# Substitutions in a nanobody against an S4 domain protein

The target was an RNA-binding S4 domain protein from Acidobacteriota.

Target sequence: MRLDLFLKKVLIIKRRTLSQELIKSGRVFVNGSIAKPGKDIKEGDIIIFPLRKKKLTIKVKQIPKGNVKKGDELNYYEVLKEENIDE

Starting nanobody, numbered sequentially rather than by an antibody scheme: QVQLQESGGGLVQAGGSLRLSCAASGSNFSNFGFGWYRQAPGKEREQVAGIYDENITNYADSVKGRFTISRDNDTVYLQMNSLKPEDTAVYYCAAYDLRGILTSPIKEYWGQGTQVTVSS

Backbone model:
């Protein structure tokens, strides 16, 4: 699944176009690479990105097959670390 | 300025082991991610392993169970066990400055590489 679609599907980012804008800004990191919107995401991938004034590190648990309901999003990824790097 | 220096490459028989080191200098590396990459002749450079925190690592499928990435302060290691001829490549250390990720593009830095040759 494309990275830009994954972030939208798992309810991290509301719209796919906002996901693409974030990734194109060079501020999303996947498994030791600066990510592009079309990067393929699989189980076990490590994603590092900015969200809500924090640096988030997540691990992909599974790829969604359909729509993800609010409250179910943590079935698809695990938050490994949240850090405030502005302080 | 950030500098990365790889060492520990060489010639080894199949089934042998090598330990690569990457010495980082010229910055505070507390919020950097690091990775080991390799490039065989005629092939694209590929990630072998990454380390993003003490306990946050990933590995290419081709090296899982054989290679271990680790970090001690500003030195990053790649322990390579059970080496195969297919592991023959130039190995590169890379560093990623994640300090400004909230507002700025990620900066990447590369070492010059160290040759690993695995003979059958």
């Amino acid at each position: 699944m494309r990275l830009d679609l994954f972030l939208k599907k798992v309810l991290i980012i509301k719209r796919r176009t906002l996901s693409q804008e974030l990734i194109k800004s060079g501020r999303v990191f996947v498994n030791g690479s600066i990510a592009k919107p079309g990067k393929d995401i699989k189980e076990g991938d490590i994603i590092i990105f900015p969200l809500r004034k924090k640096k988030l590190t997540i691990k992909v648990k599974q790829i969604p097959k359909g729509n993800v309901k609010k409250g179910d999003e943590l079935n698809y990824y695990e938050v490994l670390k949240e850090e405030n790097i502005d302080e | 300025q950030v500098q990365l220096q790889e060492s520990g490459g060489g010639l080894v028989q199949a089934g042998g082991s090598l330990r690569l080191s990457c010495a980082a200098s010229g910055s505070n590396f507390s919020n950097f991610g690091f990775g080991w990459y390799r490039q065989a002749p005629g092939k694209e450079r590929e990630q072998v392993a990454g380390i993003y925190d003490e306990n946050i690592t990933n590995y290419a499928d081709s090296v899982k169970g054989r290679f271990t990435i680790s970090r001690d302060n500003d030195t990053v290691y790649l322990q390579m066990n059970s080496l195969k001829p297919e592991d023959t490549a130039v190995y590169y250390c890379a560093a990623y400055d994640l300090r400004g990720i909230l507002t700025s593009p990620i900066k990447e830095y590369w070492g010059q590489g160290t040759q690993v040759t695995v003979s059958s």

All structures and binding outcomes here were predicted computationally, not measured.

## Round 1: I101P

I101P, in CDR3, scored below the starting design, which remained the current lead. I101 had lain against target R27, I48, F49, P50 and K55, with its backbone hydrogen-bonded to R27. The proline variant could not be placed reliably. Proline is shorter, restricts the backbone and has no amide hydrogen, so it may have disturbed both packing and bonding.

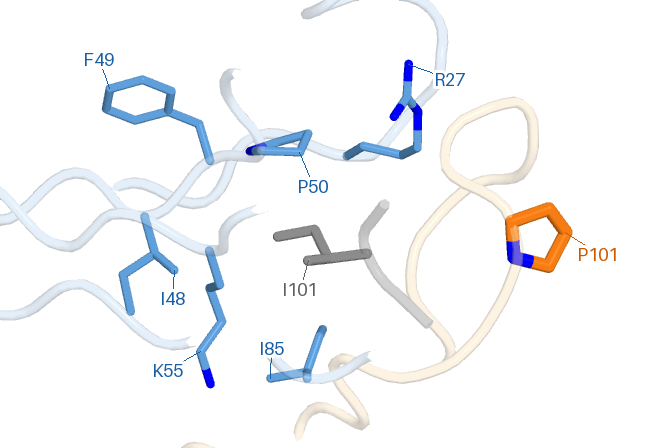
I101P overlaid on the earlier pose, with the old side chain gray, the new one orange and target residues, including R27, I48 and P50, blue. Only one of the repeated predictions is pictured each time, with dashes for its possible hydrogen bonds; the discussion ignores those that don't recur across predictions.

## Round 2: R99F

R99F scored about level with the current lead and was not kept. Arginine and phenylalanine alike only grazed target I85, suggesting that this CDR3 side chain contributed little, whether charged or aromatic.

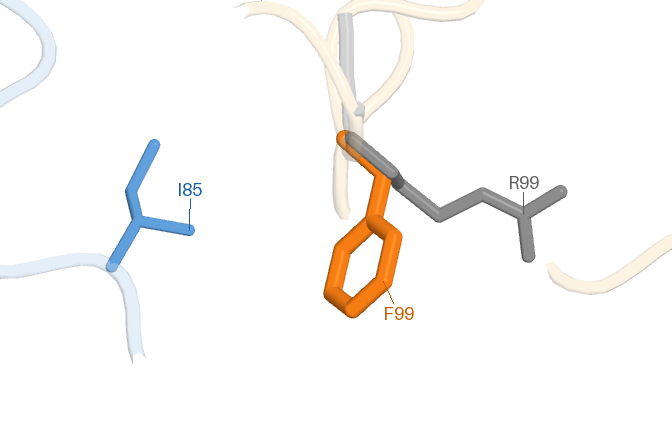
R99F beside target I85.

## Round 3: Y96V

With Y96V in CDR3, the nanobody was predicted to bind worse. Y96 had covered target F29, G32 and I34 and hydrogen-bonded to the G32 backbone, whereas valine reached only F29. Binder I56 gained contact with target K81, and binder N58 a hydrogen bond to target N31, but these apparently could not replace the large ring. Tyrosine stayed.

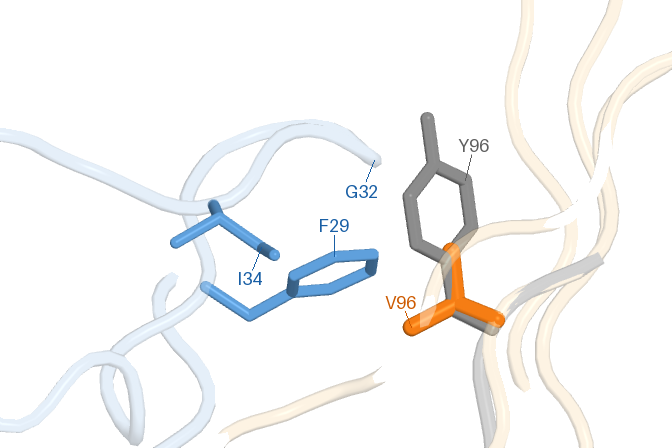
Y96V with target F29, G32 and I34.

## Round 4: L102K

L102K left predicted binding essentially unchanged and was set aside. This CDR3 leucine had touched target P50, K53, K54 and I85. Lysine kept only the I85 contact and the backbone hydrogen bond to target R27, so the main chain may have mattered more here than leucine's wider packing.

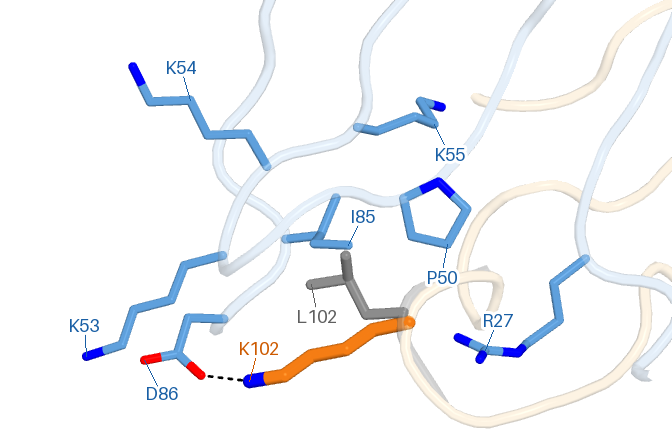
L102K among target R27, P50, K53, K54 and I85.

## Round 5: I106T

The CDR3 substitution I106T scored below the current lead and was dropped. I106 had made a backbone-to-backbone hydrogen bond with target G26 while resting against target R27, F29 and I34. No dependable pose emerged for the variant. The smaller, more polar threonine was probably a poor match for the hydrophobic F29 and I34 side chains.

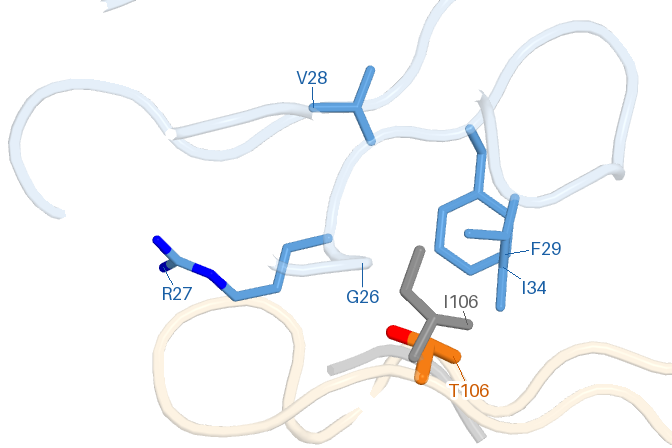
I106T with target G26, R27, F29 and I34.

## Round 6: N31Q+D53N+Y96W

Together, N31Q+D53N+Y96W made no appreciable difference to the score, and none was retained. In CDR1, binder N31 had only brushed the target, while the longer glutamine hydrogen-bonded to target K55 and E83. In CDR2, D53N kept contact with target K81 but gave up the salt bridge.

W96 still covered target F29 and G32 but lost the G32 hydrogen bond, and both it and binder E108 lost touch with target I34. Gains and losses may have cancelled, though the individual effects could not be separated.

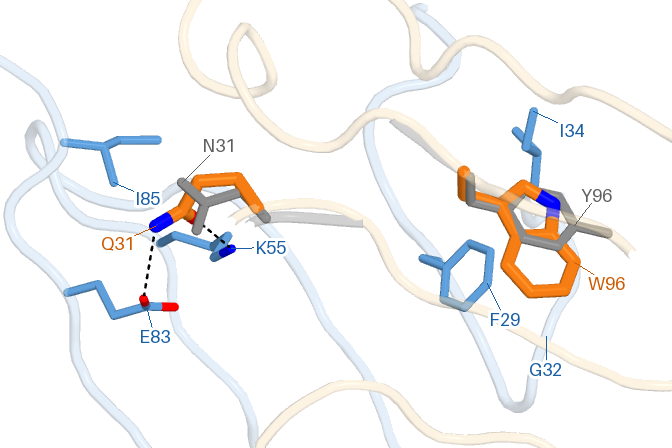
Y96W and N31Q with target F29, G32, I34, K55 and E83.

## Round 7: T57V+I101W+S104T

T57V+I101W+S104T was predicted to bind far worse and was discarded. Binder T57 in CDR2 and S104 in CDR3 had only skimmed target I46 and R27, respectively, whereas I101 had been closely surrounded by target residues. Crowding by the bulky tryptophan was a plausible cause, but the variant had no reliable pose and that substitution was not tested alone.

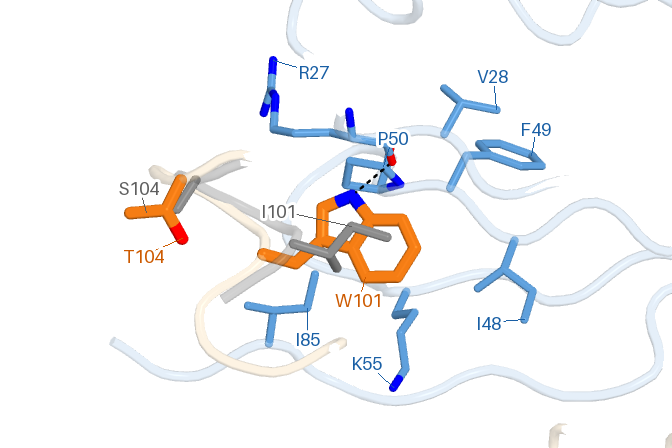
I101W and S104T near target R27, I48, F49, P50 and K55.

## Round 8: Y96L

Y96L scored below the current lead, so tyrosine stayed again. Leucine reached target F29 and G32 but missed I34 and could not make the G32 hydrogen bond. Binder Y52 also left target F29 and gained a hydrogen bond to the backbone of target N31. As with valine, hydrophobicity without a ring's reach seemed insufficient.

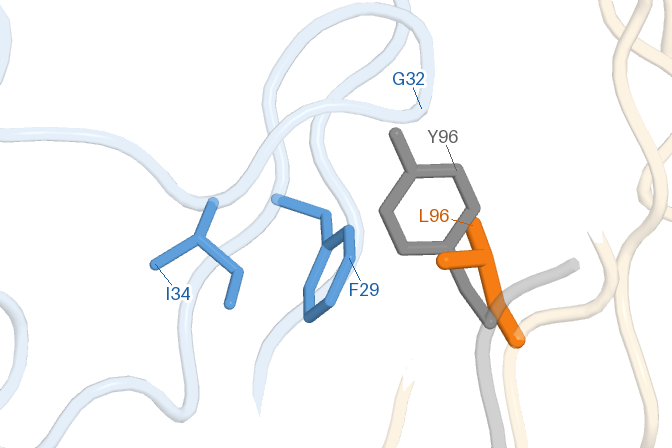
Y96L with target F29, G32 and I34.

## Round 9: G33V+N55T+S104T

G33V+N55T+S104T scored above the starting design and became the current lead. In CDR1, G33 had made no steady contact, whereas valine rested against target F29. Binder position 55 in CDR2 still had no lasting contact, and position 104 still only grazed target R27. Binder Y52, I56 and N58 lost their packing against target G32, I46 and N31, respectively.

Extra hydrophobic cover for the F29 ring was the most visible explanation, although the gain could be assigned only to the three substitutions together.

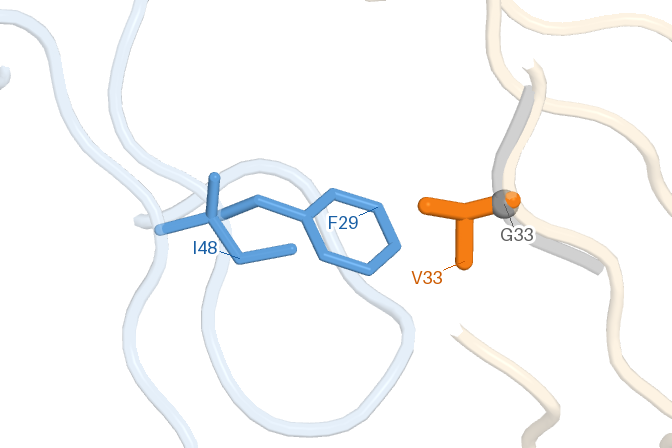
G33V beside target F29 and I48.

## Round 10: D53F

D53F was predicted to bind worse than the new lead and was not kept. Aspartate had formed a salt bridge with target K81, which phenylalanine exchanged for packing against target I48, T57 and K81. The wider contact did not help, perhaps because a polar side chain suited the lysine's surroundings better than a bulky ring.

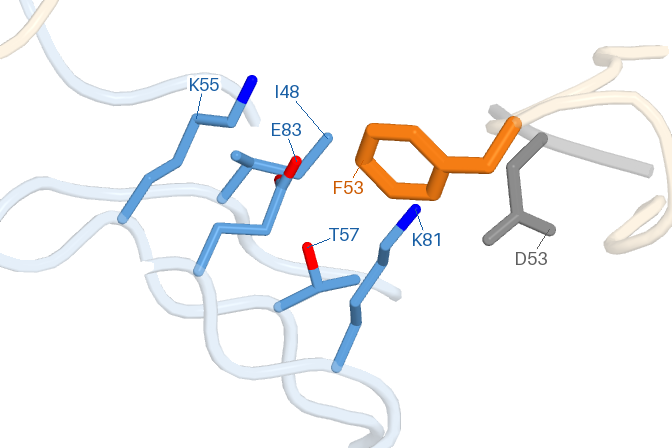
D53F with target I48, T57 and K81.

## Round 11: D53E

D53E scored above the current lead and was carried forward. Glutamate, longer by a methylene, lay against target K81 without the earlier salt bridge and sat near the like-charged target E83. Those contacts alone did not explain the gain.

Nearby, however, binder N31 gained a hydrogen bond to target K55, and binder Y52 bonded to target K55 and E83. Y52 left target N31 and I46, and framework Q47 of the binder lost its bond to the target N31 backbone. The benefit may therefore have come indirectly, through the rearranged polar network.

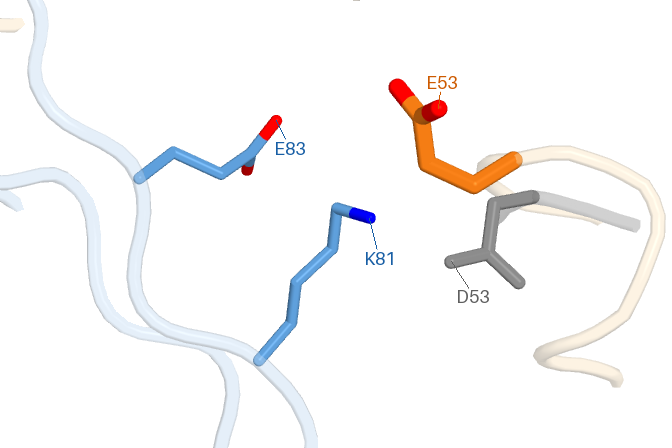
D53E beside target K81 and E83.

## Round 12: E53D+T104S+P105R

The set E53D+T104S+P105R scored below the current lead and was dropped. D53 restored the salt bridge to target K81, and binder Y52 returned to target F29, N31 and I46, but the new hydrogen bonds to target K55 and E83 disappeared. Binder position 104 stayed marginal.

In CDR3, P105 had only brushed target S25, G26 and R27, while arginine leaned on G26 and bonded to the target K24 backbone. The decline was consistent with losing the polar network, though removing proline could also have contributed.

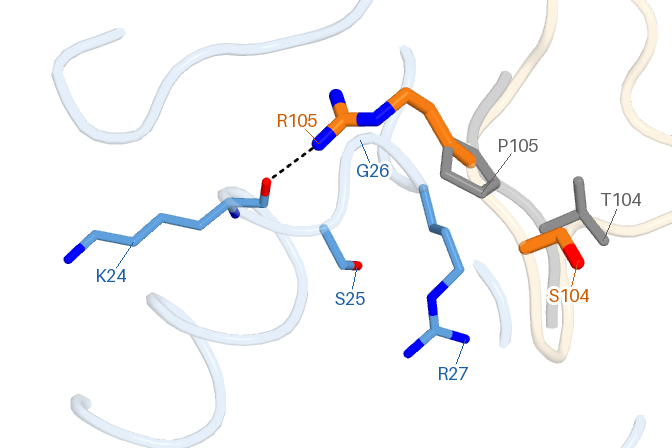
P105R and T104S with target K24, S25, G26 and R27.

## Round 13: I56L+Y96A+I106N

Predicted binding was far worse with I56L+Y96A+I106N, and the current lead stood. I56 in CDR2 had touched target T57 and L80, while binder Y96 and I106 had shared target F29 and I34. The variant could not be positioned with confidence. Alanine and asparagine probably stripped much of the nonpolar cover from that shared patch, but each substitution's part remained unknown.

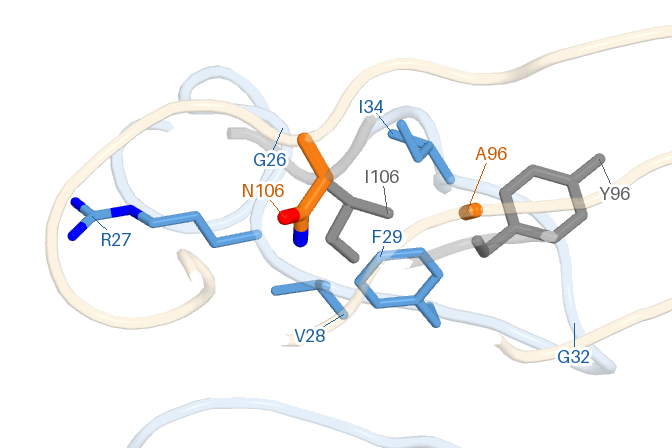
I106N and Y96A with target G26, R27, F29 and I34.

## Round 14: Y96S

Y96S scored far below the current lead and was rejected. Tyrosine had spanned target F29 and I34, and serine touched only F29. New contacts from binder I101 to target I48 and binder E108 to target I34 did not compensate. Since Y96 no longer hydrogen-bonded to target G32 in this lead, its value seemed to lie mainly in the ring.

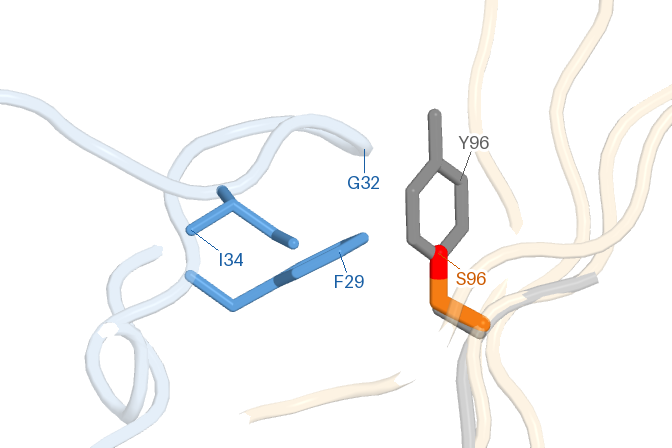
Y96S with target F29, G32 and I34.

## Round 15: V33I+I56H+L102W

V33I+I56H+L102W was predicted to bind far worse and was not adopted. I33 kept target F29 and added I48, while H56 kept target L80 but lost target T57. W102 retained leucine's contacts, spread onto target P50, K54 and K55, and bonded to the K54 backbone.

Despite some further gains elsewhere, binder N31 and Y52 lost their hydrogen bonds to target K55, and Y52 left target I48. The larger side chains may have displaced more useful interactions, though none could be singled out.

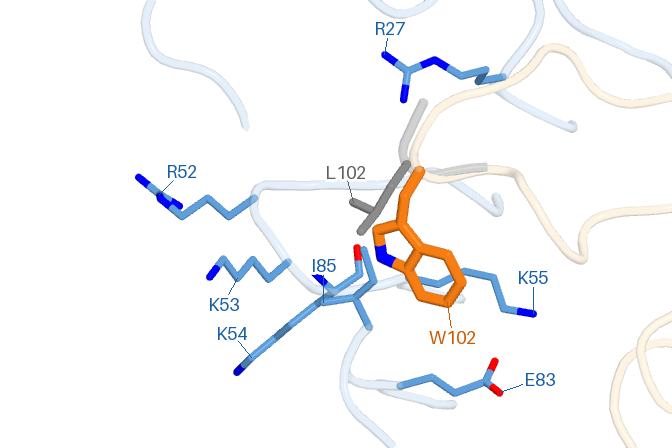
L102W among target R27, K53, K54, K55 and I85.

## Round 16: N28D

N28D scored on a par with the current lead, which was kept. Neither asparagine nor aspartate at this CDR1 position made steady contact, so the added charge was probably too remote from the target to matter.

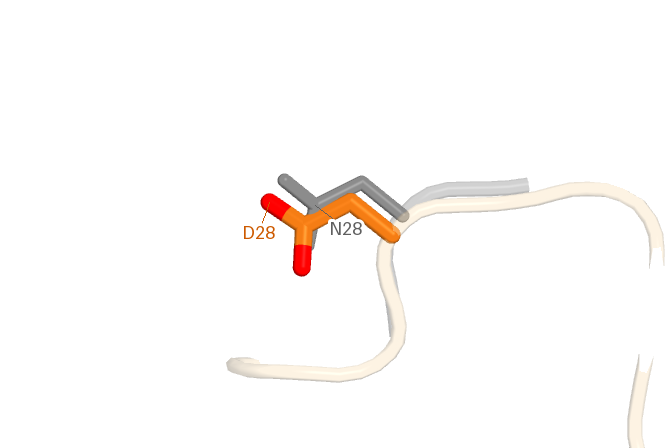
N28D, with no target residue close enough to draw.

## Round 17: L98Q+T104Y+I106H

The CDR3 set L98Q+T104Y+I106H scored far below the current lead and was discarded. L98 had rested on target I48, T104 had grazed target R27, and I106 had lain across target R27, V28, F29 and I34. With no trustworthy pose, the new contacts were unknown. Making two hydrophobic contact residues more polar was a likely cost, and tyrosine's bulk may have added to it.

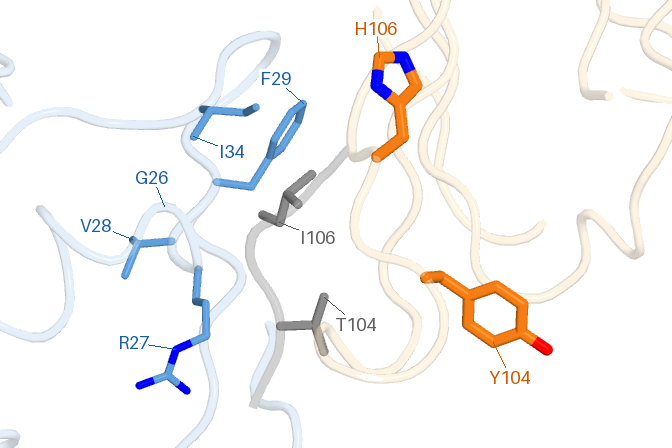
I106H and T104Y overlaid on the earlier pose, with target G26, R27, V28, F29 and I34.

## Round 18: P105I

With P105I, the nanobody was predicted to bind far worse, so proline stayed. Isoleucine pressed against target G26, which proline had only skimmed. Binder I101 gained target I48, while binder I106 lost target V28. These small shifts hardly explained so large a drop. Proline may have held CDR3 in a shape that positioned its neighbours.

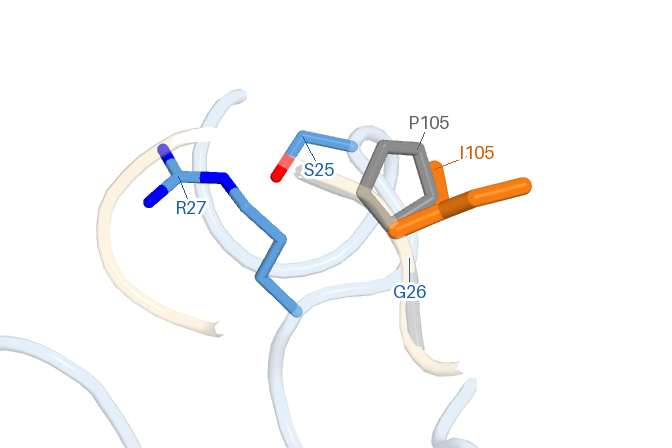
P105I beside target S25, G26 and R27.

## Round 19: R99K

R99K left the score about where it was and was not carried forward. Lysine, like arginine and phenylalanine before it, made only glancing contact with target I85, again suggesting a tolerant position at the rim.

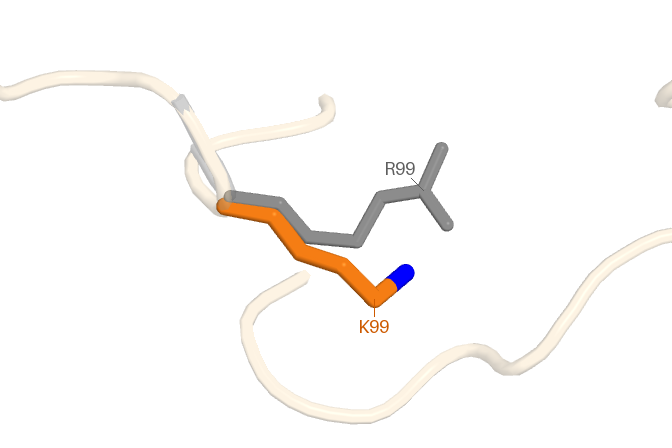
R99K, with no target residue near enough to show.

## The resulting design

The best design was the lead from round 11, carrying G33V+D53E+N55T+S104T. It scored far above the starting nanobody, and its interface was modelled with confidence.

Final sequence: QVQLQESGGGLVQAGGSLRLSCAASGSNFSNFVFGWYRQAPGKEREQVAGIYEETITNYADSVKGRFTISRDNDTVYLQMNSLKPEDTAVYYCAAYDLRGILTTPIKEYWGQGTQVTVSS

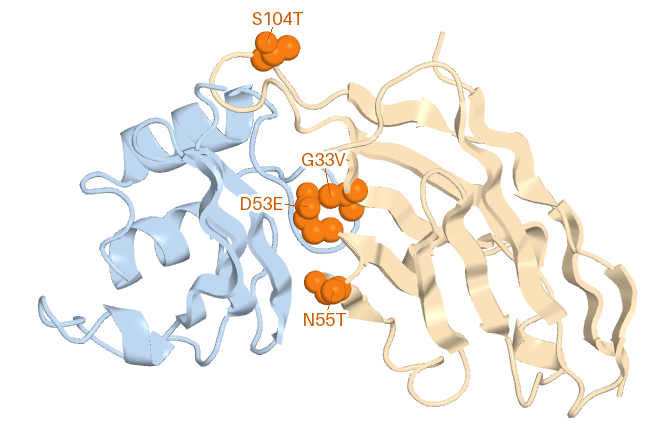
The whole final complex, with the target pale blue, the binder pale orange and the side chains that differ from the start as orange spheres.

## What the target wanted from a binder

The predictions favored hydrophobic cover over target F29 and I34, supplied by binder Y96 and I106, with V33 joining on F29. Position 96 appeared to need a large aromatic side chain: valine, leucine and serine scored below tyrosine, while tryptophan was tolerated within a combination. Every variant with a more polar residue at 106 scored below its lead.

In CDR3, the preferred design kept backbone hydrogen bonds from I101 and L102 to target R27 and from I106 to target G26. Isoleucine at 101 and proline at 105 outscored the alternatives tried, the proline despite little direct contact. In CDR2, glutamate was favored at 53, accompanied by hydrogen bonds from binder N31 and Y52 to target K55 and from Y52 to target E83. Binder positions 28 and 99 tolerated the substitutions tried, and 102 accepted lysine.

The predictions argued against shrinking Y96, making I106 polar, replacing I101 or P105, and adding bulk merely to enlarge the contact surface, since variants with phenylalanine at 53 or tryptophan at 102 touched more of the target at those positions yet were predicted to bind worse.